# Substitutions in a nanobody against a Rieske domain-containing protein

The nanobody covers a surface of loops and a short stretch of strand on a Rieske domain-containing protein from Alphaproteobacteria. This surface combines nonpolar side chains, accessible backbone groups and some charged residues.

Target sequence: MAWHAVAKAEDVAEGTVRAASAAGIMLALYRIDGAFYATSDVCTHAFALLSDGYLDGDCIECPIHQALFHVPTGEVRSEPASVPLKTYPIRLEGDTLMVEIAED

Starting nanobody sequence: QVQLQESGGGLVQAGGSLRLSCAGSGRSLSTFLLAWFRQAPGKEREFVSSISPDGGTLVYRDSVKGRFTIARDNAANAVYLQMNSLKPEDTAVYYCAAPDPRTLRVYWGQGTQVTVSS

Structure prediction before any mutation:
Amino acid sequence: MAWHAVAKAEDVAEGTVRAASAAGIMLALYRIDGAFYATSDVCTHAFALLSDGYLDGDCIECPIHQALFHVPTGEVRSEPASVPLKTYPIRLEGDTLMVEIAED
Amino acid sequence: QVQLQESGGGLVQAGGSLRLSCAGSGRSLSTFLLAWFRQAPGKEREFVSSISPDGGTLVYRDSVKGRFTIARDNAANAVYLQMNSLKPEDTAVYYCAAPDPRTLRVYWGQGTQVTVSS
């Protein structure tokens, strides 16, 4: 497990989702009620980017087929998705967001 | 661990067709989501199409629906993009992409140039 710098905290506005990457993984970063979250950016239903989707409260909607996931846990909230999103630990170091990703 | 190699690009007149292929080596692609992206000069890489591991879910960017068809052949360890009714705005380097189903790391091919002349 290794921590990777992925964004400045100021670049992830409250109530938004933003694309990032680290260790070859496409990531979505979220700011919800002042807390930061990270998930895979790839929807488990189809290869579509959640950072292009719609954040409604603490749920992210896939832009293609309206699959809905709970951001803090990755849990599926609606069809057509059936596989949870991978979530990643995130922390703030100074002004920089860090995400923990498993090493190969 | 996975190597991807695209082929089938080239120069074609508007209205023409090309078939892109992406061959995988190192590992079977049968459990991977497979996708095509493209990148025109000075622009960001953009999603074109994807296909689920079982072939049952096909996704297309709106601007290529009805013109492009994605297909996979697990026995050949390959994914294809049939491109019909090509337009100059389809001109780009086309890449295949395969996110590892376990680690989610994305393997990319080297790209193949598609040029559509008016």

Residues are numbered sequentially along each chain, without an antibody numbering scheme. All structures, and every gain, loss or tie described here, come from computation rather than measurement.

Initially, binder Ala35, Phe37, Ser50 and Pro99 gather around target Phe47, while binder Val59 rests on target Ile64. The binder's CDR3 loop also reaches the target around Gly24 and at Lys86. Each step is compared with the reference, the best design up to that point.

## Step 1: Glycine in place of Leu104

With glycine in place of binder Leu104, predicted affinity falls sharply. This CDR3 leucine lies against target Lys86, whose long side chain offers a nonpolar surface. The variant has no reliable modelled pose, but glycine probably both removes that contact and loosens the loop.

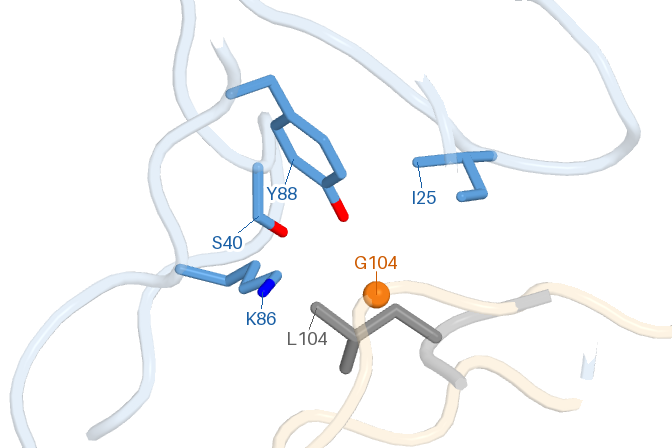
Glycine in place of binder Leu104 near target Ile25, Lys86 and Tyr88, with the old side chain gray, the new residue orange and target residues blue. Each close-up shows one of several predicted models, with close polar atoms joined by dashes; the description keeps to bonds found in a majority of the models.

## Step 2: Leucine in place of Ser50

A variant with leucine in place of Ser50 is predicted to bind much more weakly. The small CDR2 serine sits against target Phe47, and the variant cannot be placed confidently. Leucine could suit an aromatic neighbour chemically, but there may be too little room.

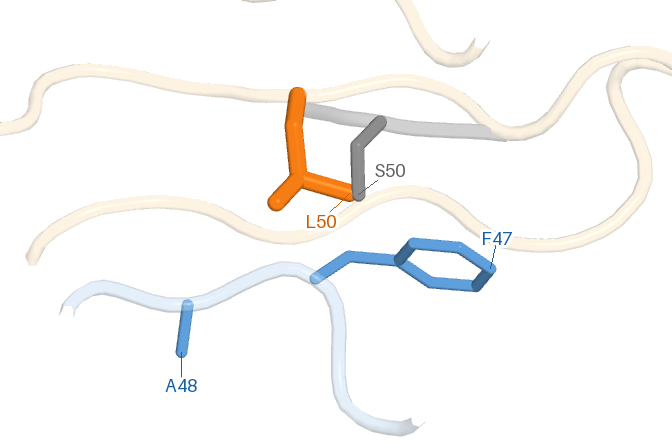
Leucine in place of binder Ser50, beside target Phe47 and Ala48.

## Step 3: Isoleucine in place of Leu104

Isoleucine in place of Leu104 underperforms badly in silico. Leucine's contact with target Lys86 gives way to an uncertain pose. The two side chains are isomers, so shape may matter here: isoleucine branches closer to the backbone.

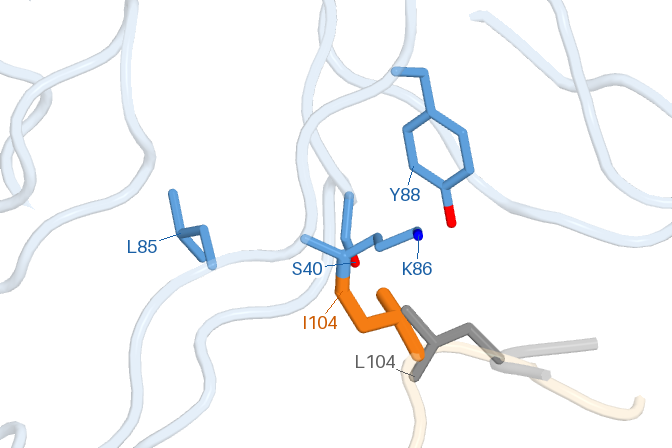
Isoleucine in place of binder Leu104, near target Leu85, Lys86 and Tyr88.

## Step 4: Arginine in place of Thr103

Predicted affinity falls steeply with arginine in place of Thr103. This CDR3 threonine only grazes target Ile25, Tyr88 and Asp104. Arginine could in principle pair with the aspartate, but no dependable pose emerges, perhaps because its bulk disturbs the loop.

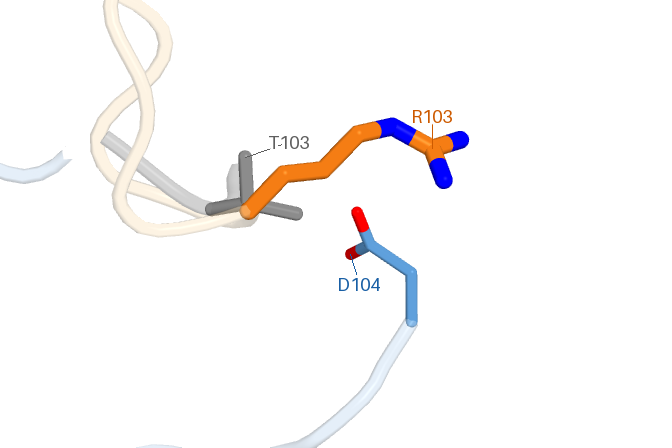
Arginine in place of binder Thr103, overlaid on the earlier design's pose near target Asp104.

## Step 5: Threonine in place of Leu33, valine in place of Ala97

Threonine in place of Leu33, together with valine in place of Ala97, is predicted to weaken binding. Leu33 in CDR1 brushes target Cys43 and Phe47, and Ala97 in CDR3 brushes the same phenylalanine. The variant's placement is uncertain. Branching near the backbone may crowd the ring, although the two effects cannot be separated.

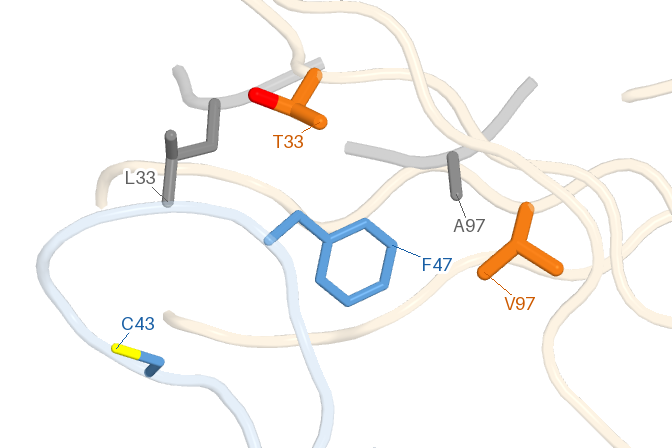
Threonine and valine in place of binder Leu33 and Ala97, with target Cys43 and Phe47.

## Step 6: Threonine in place of Ser50, leucine in place of Val59

The design with threonine in place of Ser50 and leucine in place of Val59 underperforms in silico. The original CDR2 residues contact target Phe47 and Ile64, respectively, whereas the variant's contacts are unresolved. Each substitution adds a carbon, and either could overfill a close fit.

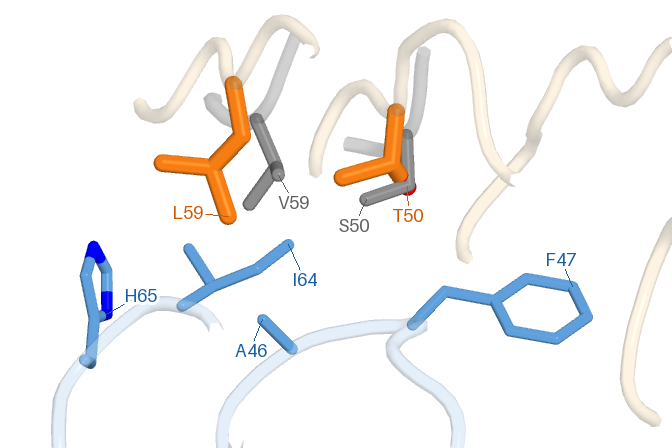
Threonine and leucine in place of binder Ser50 and Val59, near target Phe47, Ile64 and His65.

## Step 7: Alanine in place of Leu33

With alanine in place of Leu33, the nanobody is predicted to bind more tightly. Leucine makes only glancing contact with target Cys43 and Phe47, while alanine sits firmly against Phe47. The smaller side chain plausibly lets the ring settle closer. This variant becomes the reference.

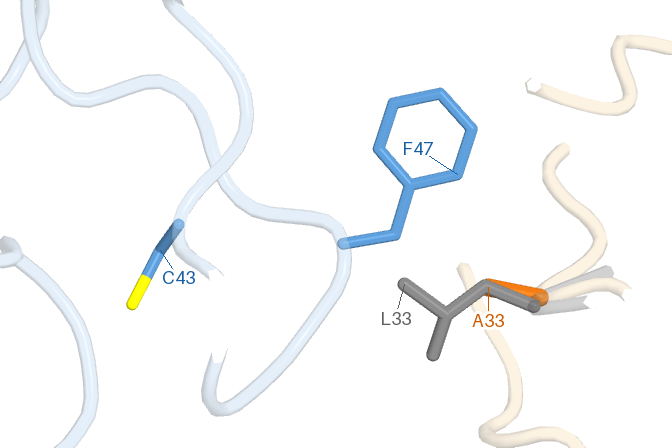
Alanine in place of binder Leu33, beside target Cys43 and Phe47.

## Step 8: Leucine in place of Pro101

Leucine in place of Pro101 causes a large fall in predicted affinity. The proline has no persistent target contact and the variant has no trustworthy pose, so contacts do not explain the loss. Proline's rigid ring may help hold CDR3 in shape.

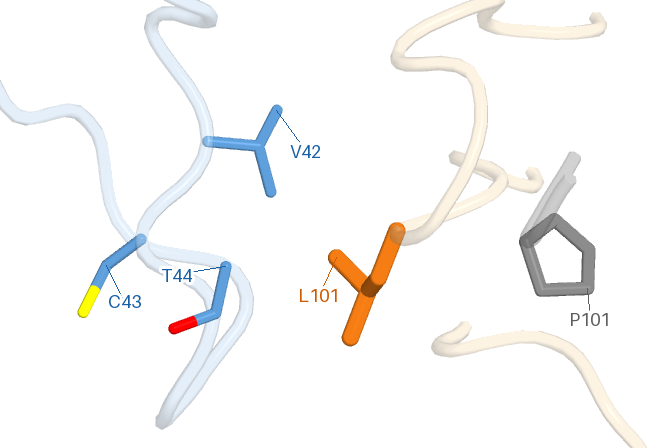
Leucine in place of binder Pro101, overlaid on the earlier design's pose near target Val42, Cys43 and Thr44.

## Step 9: Alanine in place of Pro53

Alanine in place of Pro53 leaves predicted affinity essentially unchanged. Neither residue at this CDR2 position touches the target consistently, and proline's rigidity appears less important here. The reference keeps Pro53.

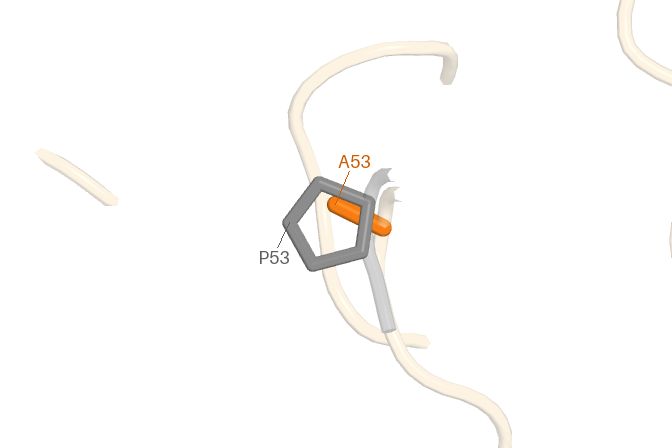
Alanine in place of binder Pro53, with no target residue close enough to be drawn.

## Step 10: Glutamine in place of Val106

Glutamine in place of Val106 is predicted to bind far more weakly. This CDR3 valine forms a backbone-to-backbone hydrogen bond with target Gly24 and leans on target Met26. The variant finds no settled pose. A long, flexible side chain may support this pairing less well than a compact, β-branched one, which favors an extended backbone.

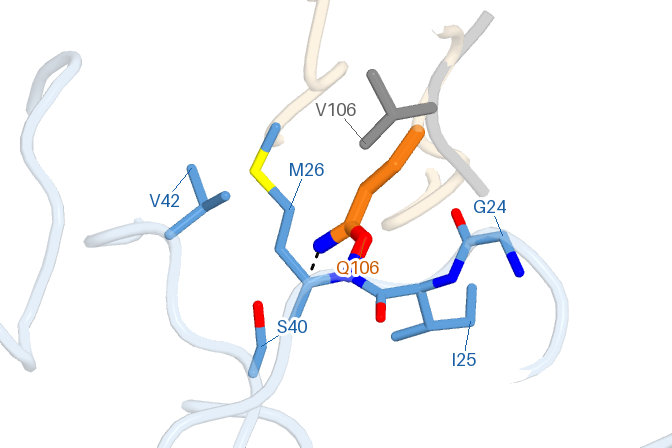
Glutamine in place of binder Val106, near target Gly24, Ile25 and Met26.

## Step 11: Isoleucine in place of Leu104, with Ala33 present

On the Ala33 reference, isoleucine in place of Leu104 again underperforms by a wide margin in silico. Leucine still contacts target Lys86, and the isoleucine variant again lacks a convincing pose. The apparent shape preference thus holds in both backgrounds.

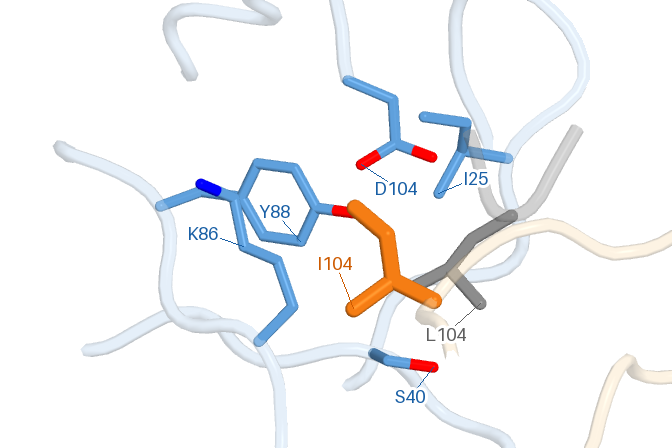
Isoleucine in place of binder Leu104, near target Ile25, Lys86, Tyr88 and Asp104.

## Step 12: Leucine in place of Pro101, threonine in place of Val106

Predicted affinity falls when leucine in place of Pro101 is combined with threonine in place of Val106. Threonine retains valine's backbone bond to target Gly24 and its contact with Met26. Leucine skims target Val42 and Phe47, where proline has no lasting contact.

Elsewhere, binder Glu44 gains a salt bridge with target Arg18, and the binder's own Phe47 meets target Phe47, but binder Phe37 loses target Met26. The added contacts bring no net benefit. Given step 8, the leucine is the likelier liability.

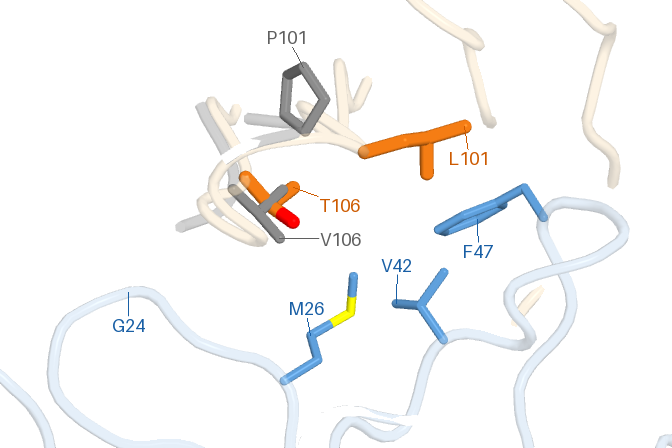
Leucine and threonine in place of binder Pro101 and Val106, with target Gly24, Met26, Val42 and Phe47.

## Step 13: Threonine in place of Ser50, phenylalanine in place of Leu104

Together, threonine in place of Ser50 and phenylalanine in place of Leu104 are predicted to weaken binding greatly. In the reference, Ser50 touches target Phe47 and hydrogen-bonds to its backbone, while Leu104 meets target Lys86. The variant cannot be positioned reliably. Either larger side chain could be responsible.

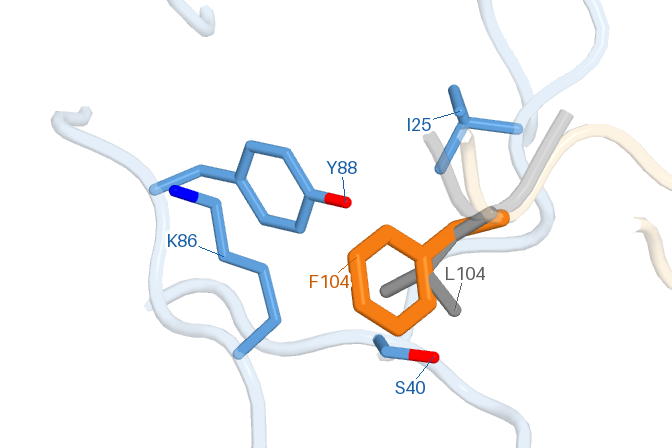
Phenylalanine in place of binder Leu104, near target Ile25, Lys86 and Tyr88.

## Step 14: Glutamine in place of Arg105

Glutamine in place of Arg105 underperforms severely in silico. In the reference, this CDR3 arginine hydrogen-bonds to the backbone of target Ala23 and Ala102, rests on Ile25 and forms a salt bridge with Asp104. The variant's pose is uncertain. Shorter and uncharged, glutamine probably cannot reproduce this network.

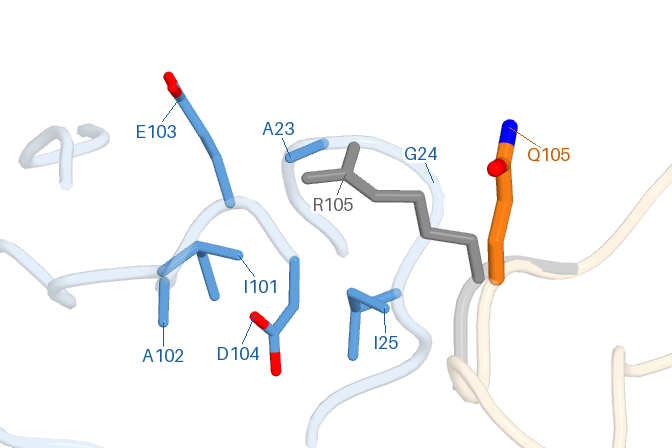
Glutamine in place of binder Arg105, near target Ala23, Ile25, Ala102 and Asp104.

## Step 15: Histidine in place of Pro99, serine in place of Arg102

Predicted affinity rises markedly with histidine in place of Pro99 and serine in place of Arg102, both in CDR3. Proline contacts target Phe47, while histidine's flat aromatic ring also reaches target Val42. Position 102 has no stable target contact before or after. Binder Ala97 now presses on target Phe47, and binder Trp108 on target Met26.

Broader coverage of this nonpolar patch may explain the gain, but neither substitution is tested alone. Both pass into the new reference.

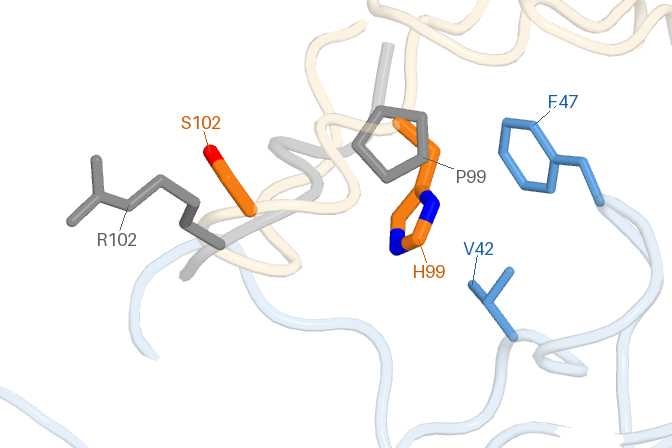
Histidine and serine in place of binder Pro99 and Arg102, with target Val42 and Phe47.

## Step 16: Valine in place of Ala33, tryptophan in place of Arg105

A variant with valine in place of Ala33 and tryptophan in place of Arg105 is predicted to bind much more weakly. Valine, like alanine, contacts target Phe47. Tryptophan lies against target Ala23 and Gly24 but loses arginine's hydrogen bond to the Ala23 backbone. That loss, crowding at position 33, or both may be the cause.

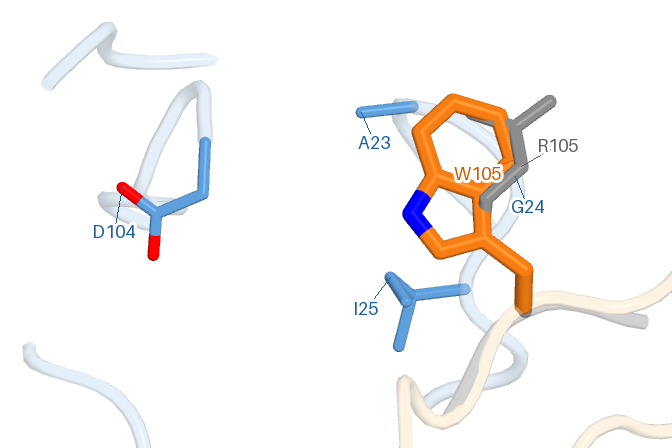
Tryptophan in place of binder Arg105, near target Ala23, Gly24, Ile25 and Asp104.

## Step 17: Threonine in place of Val106

Threonine in place of Val106 outperforms the reference in silico and is retained. The backbone bond to target Gly24 and the contact with Met26 persist, so contacts alone do not explain the gain. Threonine keeps valine's branched shape, and its hydroxyl may suit a partly exposed site. This result fits leucine being the liability in step 12, although the background differs.

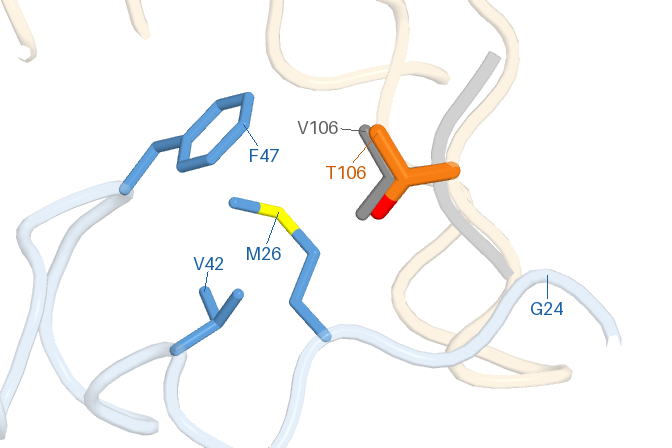
Threonine in place of binder Val106, near target Gly24, Met26, Val42 and Phe47.

## The resulting design

The best design overall carries Ala33, His99, Ser102 and Thr106. It has a confidently modelled interface and is predicted to bind far more tightly than the starting nanobody.

Final sequence: QVQLQESGGGLVQAGGSLRLSCAGSGRSLSTFALAWFRQAPGKEREFVSSISPDGGTLVYRDSVKGRFTIARDNAANAVYLQMNSLKPEDTAVYYCAAHDPSTLRTYWGQGTQVTVSS

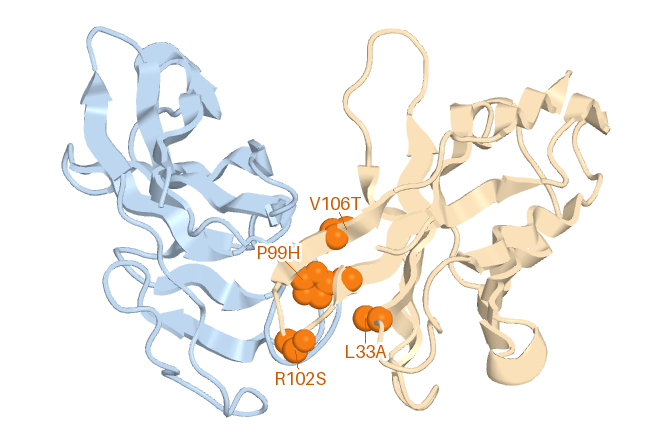
The whole final complex, with the target pale blue, the binder pale orange and side chains that differ from the start as orange spheres.

## What the predictions favor

The predictions favor a close-fitting pocket around target Phe47. Small binder residues (Ala33, Ala35 and Ser50) line it alongside the rings of Phe37 and His99, and Ser50 also hydrogen-bonds to the target backbone. His99, introduced together with Ser102, extends coverage to target Val42. Binder Phe37 and Trp108 cover target Met26, while binder Val59 supplies a nonpolar partner for target Ile64.

Along CDR3, the predictions favor leucine at 104 against target Lys86, and arginine at 105 for its hydrogen bond to the target Ala23 backbone. The arginine's earlier salt bridge is absent from the final model. Position 106 suits a compact, β-branched residue, preferably threonine, that pairs with the backbone of target Gly24 and touches Met26.

They disfavor extra bulk at binder positions 33 and 50, though some of that evidence comes from paired substitutions. Also best avoided are glycine or isoleucine at 104, glutamine at 105 or 106, arginine at 103 and leucine at 101. The last two show that a position with little target contact can still matter to predicted binding, possibly by shaping the loop.